Interviewer: The target is large ribosomal subunit protein uL24.

Its sequence: MKSLKIKKGDRVKVIAGNDKGAIGEVLSVDPARERVVVEGVNIRKHHRRDMPTPQGGTTKGGIISSEAPIHVSNVQLVTKIDGKDVVTRVGYRRVDVTKRRPDGSEYAAQRSVRYLKKEEAK

The starting minibinder: DRYYLERAIYILRRIAERVRDERLRDVIREYVEDLEEYGMNMRFIAPVLMEVEKMVEGFKVERESEELRELARGLRELLREVEEELAQ

Predicted structure:
């Protein structure tokens, strides 16, 4: 049911929080929680667990650094125009397609195609 | 990626259910919880899988049963796939 306008591979600008102004590529999307992971944004450190050894003791765990998810309301899509990142919105248009019925016959139908409005304007 | 996350959780849960050492089981289960929270980022999945693979090797888990041998092989294969995906 929920569908995010932002897709993996998009470039986004962070508009709130400690990373405000950062621009990065979307590494993954979580439509159910309305969150995205953006490269270089919201990096958190996780202390790895101490690892047990067969002898009964432990070895020290390290630290994992990775981007944590952020809510989609805190980012704006950008696209490059003349080498600069420009904020853009998403548009949808209907495109004619051919579909098939179970008996093999074809019929005309439509599907929505996503586009970036700043790219269309230029 | 959801695909890699779901495979990681599945394999690690199966290993945790079957290993003899209780401390190892508990640590792997904690990593599964971490994956459920942070695992949509493959940069988190890879180091988790590396840590679990190290424990599986150190405890000789694949000697415990045929199921664990297959799961340990699946874990090594998944780690290789995740590392390849990150290198692209």
């Amino acid at each position: 049911m929920k569908s995010l306008k932002i897709k993996k591979g998009d470039r986004v600008k962070v508009i709130a929080g400690n990373d405000k102004g950062a621009i990065g590529e979307v590494l993954s999307v979580d439509p159910a929680r309305e969150r995205v992971v953006v490269e270089g944004v919201n990096i958190r450190k996780h202390h790895r667990r101490d690892m047990p050894t067969p002898q009964g003791g432990t070895t020290k765990g390290g630290i994992i650094s990775s981007e944590a998810p952020i809510h989609v309301s805190n980012v704006q899509l950008v696209t490059k125009i003349d080498g600069k990142d420009v904020v853009t919105r998403v548009g949808y248009r209907r495109v004619d397609v051919t579909k098939r019925r179970p008996d093999g016959s074809e019929y005309a139908a439509q599907r929505s195609v996503r586009y970036l409005k700043k790219e269309e304007a230029k | 990626d959801r695909y890699y996350l779901e495979r990681a959780i599945y394999i690690l849960r199966r290993i945790a259910e079957r290993v003899r050492d209780e401390r190892l089981r508990d640590v792997i289960r904690e990593y599964v919880e971490d994956l459920e929270e942070y695992g949509m980022n493959m940069r988190f999945i890879a180091p988790v899988l590396m840590e679990v693979e190290k424990m599986v090797e150190g405890f000789k888990v694949e000697r415990e049963s045929e199921e664990l041998r297959e799961l340990a092989r699946g874990l090594r294969e998944l780690l290789r796939e995740v590392e390849e995906e990150l290198a692209q």

Designer: The structures here are computed, not measured, so every effect on binding is a prediction.

Interviewer: The first round is F44L/E51K, both in the binder's third helix. The start has no reliable docked position, so neither old residue has contacts to cite. Is predicted binding stronger or weaker?

Designer: Weaker. The variant also fails to settle on the target, so there are no contacts to explain the loss. The start remains the reference.

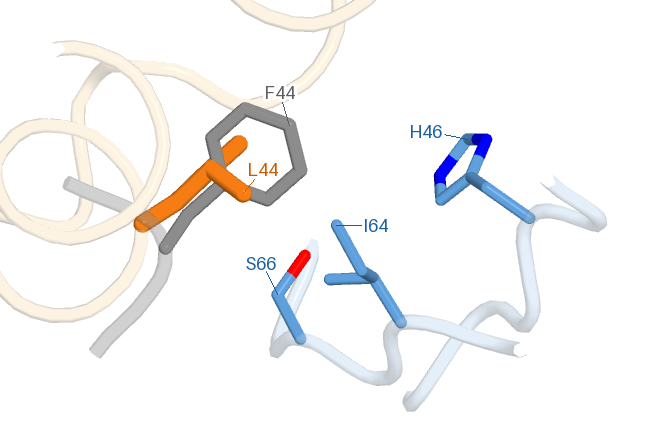
F44L near the target's His46, Ile64 and Ser66, with old side chains gray, new ones orange and target residues blue. The close-ups each come from a single predicted structure, whose polar contacts are dashed; the discussion ignores those that don't recur across predictions.

Interviewer: E30H/Y38H/R43Y changes two residues in helix 2 and one in helix 3, again with no known partners. Favourable or unfavourable?

Designer: Unfavourable, by prediction. Two charges and a tyrosine are exchanged for other rings, but the placement stays uncertain and I can't single out a cause.

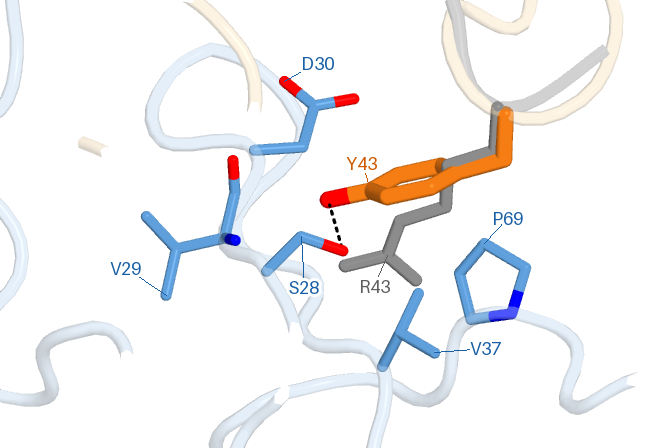
R43Y, with the old binder laid onto the new pose, near the target's Ser28, Val29, Asp30, Val37 and Pro69.

Interviewer: Y31E/G58A alters helices 2 and 3 of that same unsettled start. Would it bind better or worse than the reference?

Designer: Better, in the model, and it becomes the reference. There is now a defined interface: the binder's Glu31 forms salt bridges with the target's Arg48 and Arg49, and Ala58 rests against the target's Pro54. A carboxylate suits paired arginines, and alanine favours a helix more than glycine does, so either could contribute.

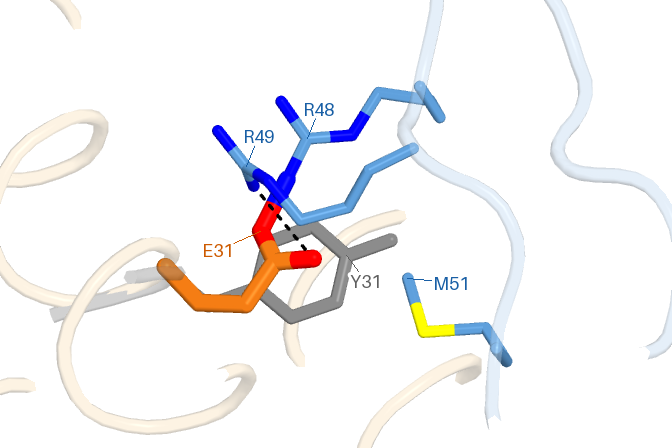
Y31E with the target's Arg48, Arg49 and Met51.

Interviewer: Take E37M/F59H. Glu37, in helix 2, grazes the target's Arg33, Arg35 and Pro69. Phe59, in helix 3, lies against the target's Pro52, Thr53 and Pro54. Stronger or weaker?

Designer: Predicted to be much weaker, with no dependable pose left. Prolines offer a nonpolar surface that probably suits phenylalanine better than the smaller, polar histidine. Removing an acid near two arginines may also cost something.

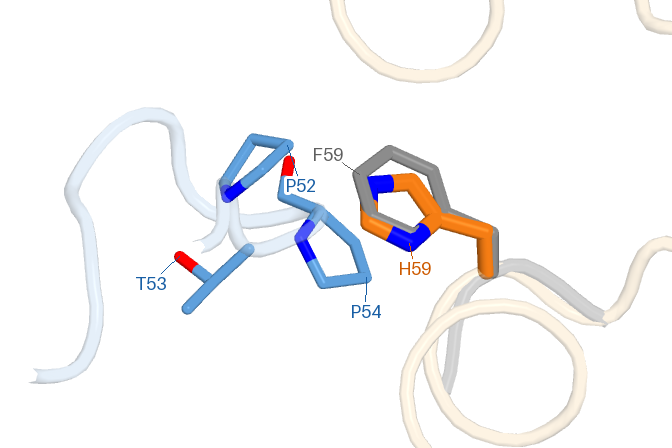
F59H, with the variant laid onto the earlier design's pose, beside the target's Pro52, Thr53 and Pro54.

Interviewer: In Y38Q/M40Y, Tyr38 starts out against the target's His46. Met40, in the loop after helix 2, contacts the target's Asp30 and makes a backbone hydrogen bond to its Ser28. How does that affect binding?

Designer: The prediction is strongly unfavourable, and the docking becomes uncertain. Glutamine gives up the ring that meets the histidine, while a rigid tyrosine may not fit where flexible methionine does.

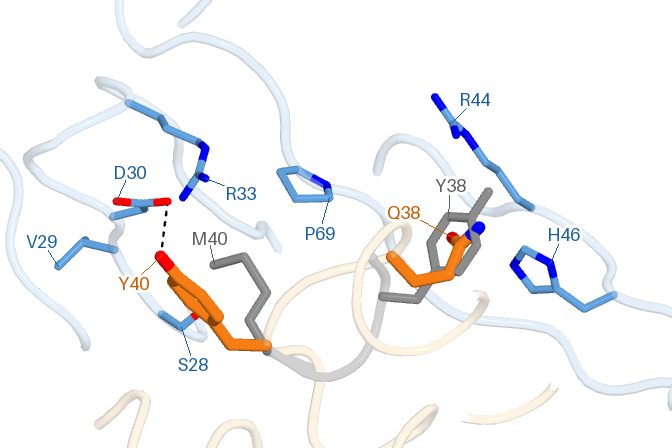
M40Y and Y38Q with the target's Ser28, Val29, Asp30, Arg33, Arg44, His46 and Pro69.

Interviewer: What about D1E/D34Y/E36K/V48A? Asp34 pairs with the target's Arg48 and Arg49, and Glu36 has a backbone hydrogen bond to its Arg33. Asp1 only skims the target's Lys8 and Ser28, as the binder's Val48 does the target's Arg48 and Ile64. Better or worse?

Designer: Far worse in the model, which no longer places the binder reliably. Helix 2 loses two acids and gains a lysine near target arginines. That is a plausible cause, though four substitutions move together.

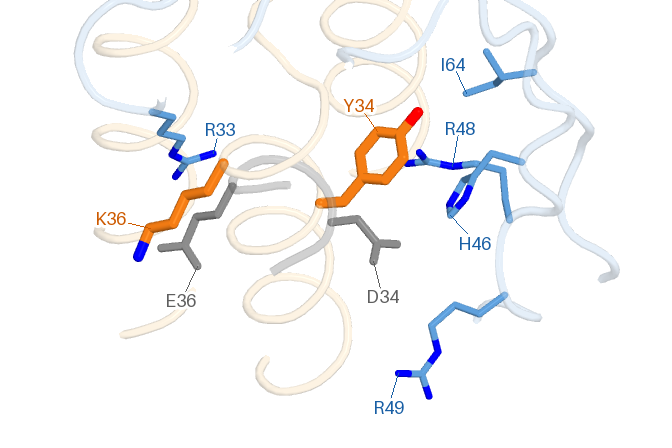
D34Y and E36K with the target's Arg33, His46, Arg48, Arg49 and Ile64.

Interviewer: Consider N41K/E51V/F59S. The loop residue Asn41 touches the target's Val37 and hydrogen-bonds to its Glu67, backbone included. Glu51 meets the target's Met51 and forms a salt bridge with its Arg48. Phe59 covers the target's Pro52 to Pro54. Stronger or weaker?

Designer: Much weaker is the prediction, and no clear pose survives. Lysine can't reproduce an amide's hydrogen bonding, valine can't pair with arginine, and serine offers little nonpolar surface. Any of these could be responsible.

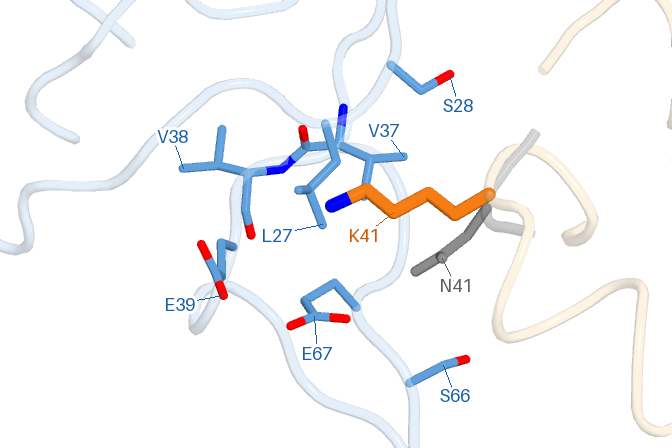
N41K, with the variant laid onto the earlier design's pose, near the target's Leu27, Ser28, Val37, Val38, Glu39, Ser66 and Glu67.

Interviewer: With D1S/K60E, Asp1 has just its faint contact with the target's Lys8 and Ser28, and Lys60, in the loop after helix 3, has no consistent partner. Favourable or unfavourable?

Designer: Favourable, as computed, and both are carried forward. Neither new residue holds a steady contact, so the interface doesn't explain the gain. Swapping lysine for glutamate might suit a target with so many basic residues.

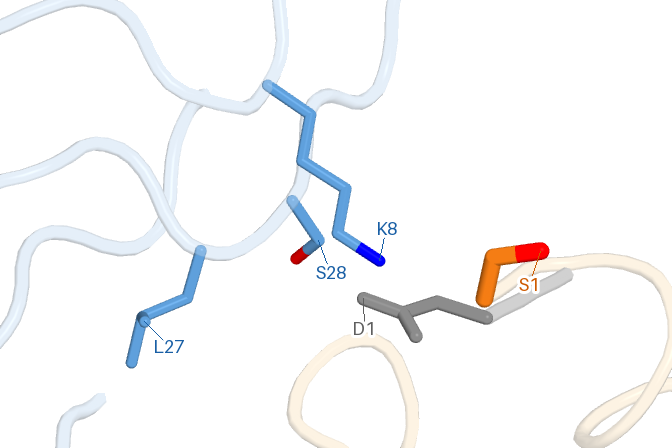
D1S near the target's Lys8, Leu27 and Ser28.

Interviewer: R23V/E30Y falls in helix 2. Arg23 leans on the target's Pro52 and Gly56 and hydrogen-bonds to the backbone of its Thr53 and Gly57. The binder's Glu30 makes a salt bridge with the target's Arg49. How does it compare with the reference?

Designer: It is predicted to bind far worse, without a trustworthy pose. Valine has neither arginine's reach nor its side-chain hydrogen-bond donors, and tyrosine lacks the charge for the salt bridge. Both losses may matter.

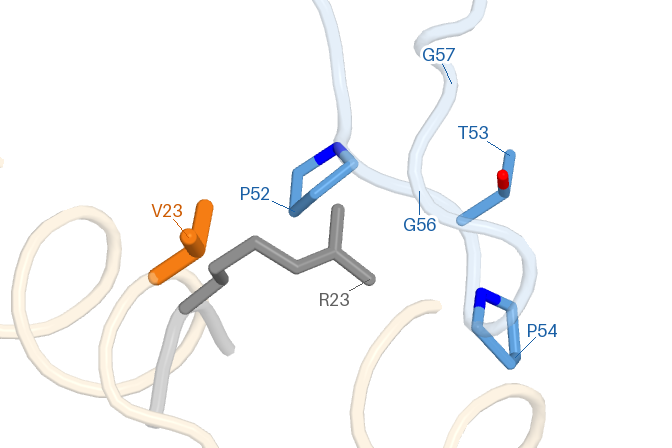
R23V with the target's Pro52, Thr53, Pro54, Gly56 and Gly57.

Interviewer: In D34E/P47G, Asp34 bridges the target's Arg48 and Arg49, and Pro47, in helix 3, sits against its Ile64. Stronger or weaker?

Designer: Weaker, by prediction. Glu34 keeps only the Arg48 bridge, and Gly47 hardly reaches Ile64. The binder's Asn41 shifts from the target's Val37 to Ser66, and its Arg43 loses a bridge to the target's Glu39. The lost charge pairs may account for the drop.

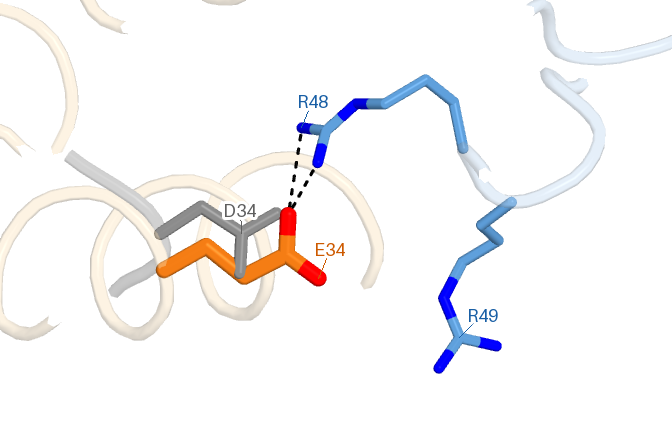
D34E with the target's Arg48 and Arg49.

Interviewer: Now R20E/R43K/P47G/M55L. Arg20, in a loop, has no regular partner. In helix 3, Arg43 pairs with the target's Glu39 and Glu67, Pro47 touches its Ile64, and Met55 contacts its Met51 and Pro52. Favourable or unfavourable?

Designer: Predicted favourable, and all four enter the reference. Lys43 keeps only the Glu67 bridge, Leu55 retains methionine's partners, and Glu20 finds none. Gly47 again loosens from Ile64, and Asn41 makes the same shift. These contacts don't explain the gain, though less positive charge might help. P47G has now appeared in both a loss and a gain, so its own effect is unresolved.

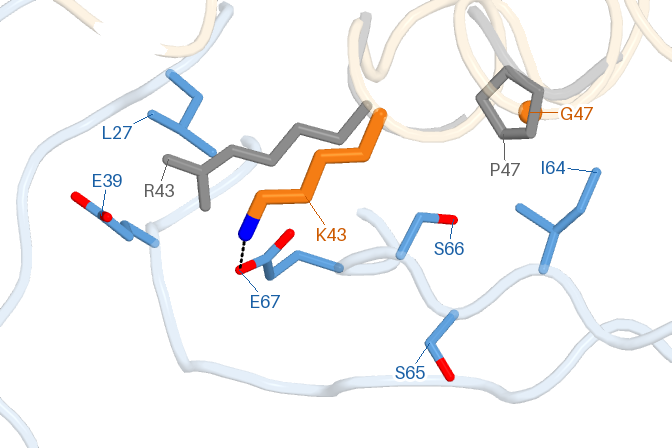
R43K and P47G with the target's Leu27, Glu39, Ile64, Ser65, Ser66 and Glu67.

Interviewer: For L24A/M40K, Leu24 in helix 2 brushes the target's Pro52. Met40 keeps its backbone bond and lies among the target's Ser28, Val29, Asp30, Val36, Val37 and Pro69. Better or worse?

Designer: Worse, according to the model. Ala24 still brushes Pro52. Lys40 gains a salt bridge to the target's Asp30 but gives up the backbone bond and the broad packing, and the binder's Ala58 leaves the target's Pro54. One charge pair seems a poor exchange for filling a largely nonpolar patch.

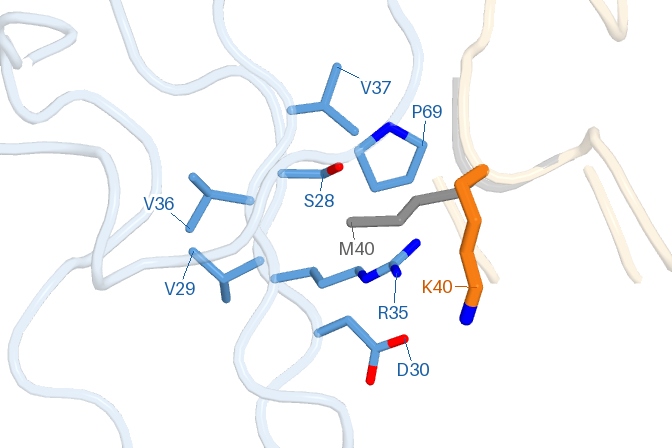
M40K with the target's Ser28, Val29, Asp30, Arg35, Val36, Val37 and Pro69.

Interviewer: I9K/L12F/E33G changes Ile9 and Leu12 in helix 1 and Glu33 in helix 2, none in lasting contact with the target. Stronger or weaker?

Designer: Stronger, as predicted, making this the reference. The new residues also stay clear of the target. Elsewhere, the binder's Glu31, Asn41 and Val48 gain packing against the target's Arg48, Val37 and Ile64, respectively. The binder's Arg23 and Val27 leave the target's Pro52, and Arg23 loses its bond to Thr53. I infer an indirect change in how the helices sit.

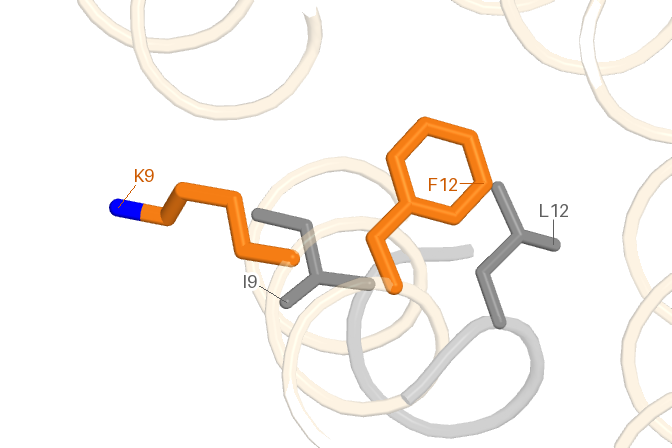
I9K and L12F, with no target residue close enough to draw.

Interviewer: Then E36Q/M40I/A58T. Glu36 is just within reach of the target's Arg33, Met40 fills its patch, which now includes the target's Arg35, and Ala58 touches the target's Thr59. Favourable or unfavourable?

Designer: Unfavourable in the prediction. Gln36 remains marginal. Ile40 keeps the backbone bond but misses Arg35 and Val36, perhaps because it is shorter and branched. Thr58 moves to the target's Thr53 and makes a backbone hydrogen bond with its Gln55. The binder's Arg23 regains the target's Pro52, but its Glu51, Leu55 and Phe59 lose the target's Ile64, Thr59 and Thr53, respectively, suggesting that helix 3 sits less snugly.

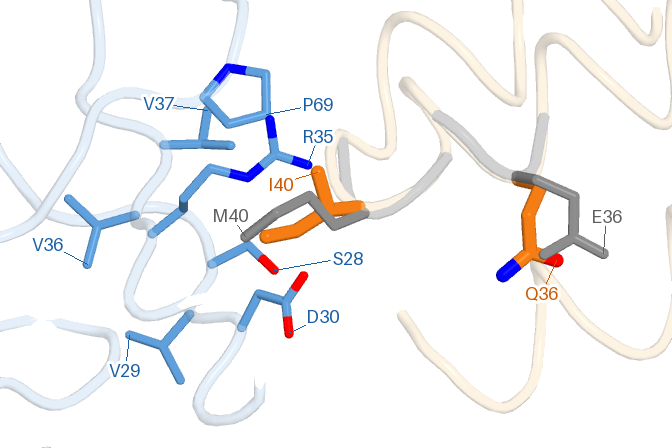
M40I and E36Q with the target's Ser28, Val29, Asp30, Arg35, Val36, Val37 and Pro69.

Interviewer: In E6R/D34E, Glu6 of helix 1 has no stable contact, and Asp34 now pairs only with the target's Arg48. Better or worse than the reference?

Designer: Neither; the prediction is about the same, so the reference stands. Arg6 finds no partner, and Glu34 keeps the bridge. Unlike in the earlier D34E round, there is no Arg49 bridge to lose, which may be why either acid serves.

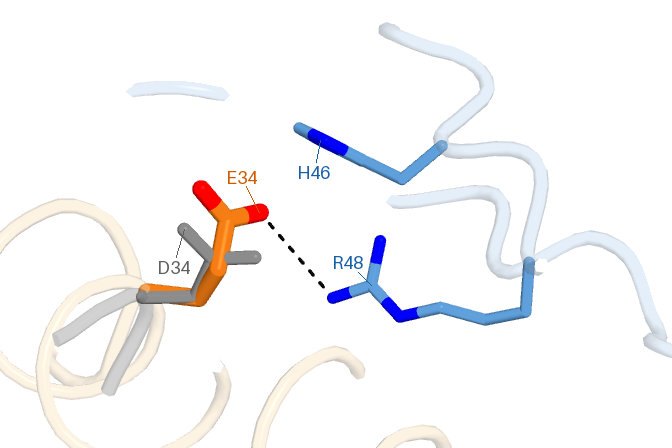
D34E with the target's His46 and Arg48.

Interviewer: Take E37Q/K54R/F59I. Glu37 lightly touches the target's Arg33, Arg35 and Pro69. Lys54, in helix 3, hydrogen-bonds to the backbone of the target's Lys60, and Phe59 rests on its Met51, Thr53 and Pro54. Stronger or weaker?

Designer: Much weaker, by prediction, with the placement in doubt. Isoleucine is nonpolar but lacks a flat ring, so shape may matter at position 59. The lost acid or the bulkier arginine could also contribute.

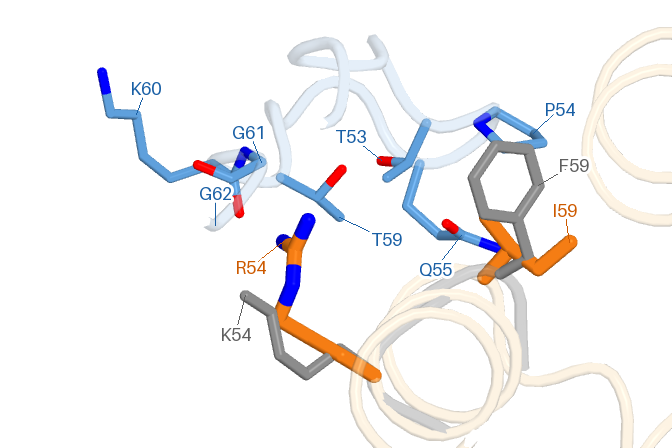
F59I and K54R, with the variant laid onto the earlier design's pose, near the target's Thr53, Pro54, Gln55, Thr59, Lys60, Gly61 and Gly62.

Interviewer: And D21L/V27A/F59Y? The loop residue Asp21 grazes the target's Pro54, Val27 in helix 2 contacts its Met51, and Phe59 has those same partners. Favourable or unfavourable?

Designer: Strongly unfavourable, as modelled, and the binder again has no firm position. Alanine offers Met51 less surface, and tyrosine's hydroxyl may crowd the site. Every variant replacing Phe59 fares far worse, although each carries other substitutions too.

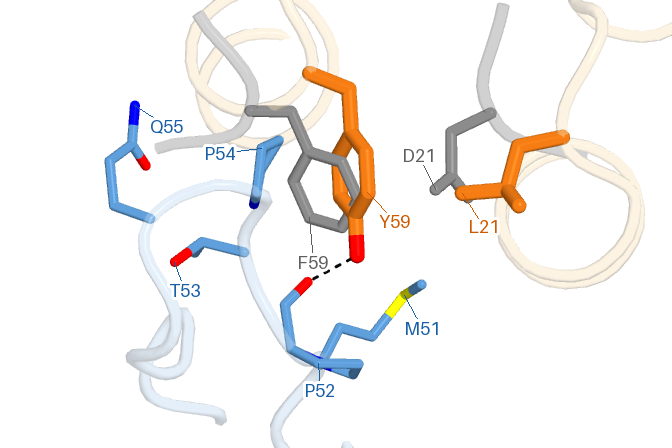
F59Y and D21L with the target's Met51, Pro52, Thr53, Pro54 and Gln55.

Interviewer: Which design is best overall?

Designer: The one combining Y31E/G58A, D1S/K60E, R20E/R43K/P47G/M55L and I9K/L12F/E33G. It is predicted to bind far better than the start, with a confidently modelled interface.

Its sequence: SRYYLERAKYIFRRIAERVEDERLRDVIREEVGDLEEYGMNMKFIAGVLMEVEKLVEAFEVERESEELRELARGLRELLREVEEELAQ

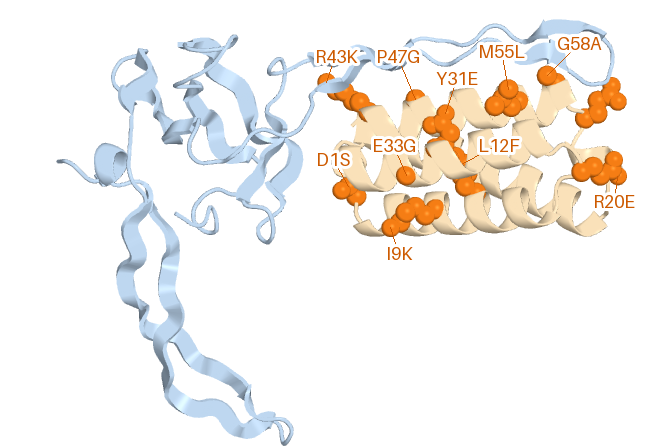
The whole final complex, with the target pale blue, the binder pale orange and side chains that differ from the start as orange spheres.

Interviewer: What does this target want from a binder?

Designer: The predictions favour acids at binder positions 30, 31 and 34, facing the target's Arg48 and Arg49. In the following loop, they favour flexible, nonpolar Met40 on the patch around the target's Val29, Val36, Val37 and Pro69, with Asn41 and a positive residue at 43 engaging the target's Glu67.

The binder's aromatic Tyr38 and Phe44 meet the target's His46, while Phe44, Val48 and Glu51 cover its Ile64. The binder's Glu51 and Lys54 supply hydrogen bonds to the target's backbone at Gly62 and Lys60. Nonpolar Val27, Leu55, Ala58 and Phe59 line the target's stretch from Met51 to Thr59.

The predictions argue against trading those helix 2 acids for rings, putting a charged, branched or aromatic residue at 40, or replacing Phe59, even with tyrosine. Since every round changes several residues, these preferences are inferences, best supported where several variants agree.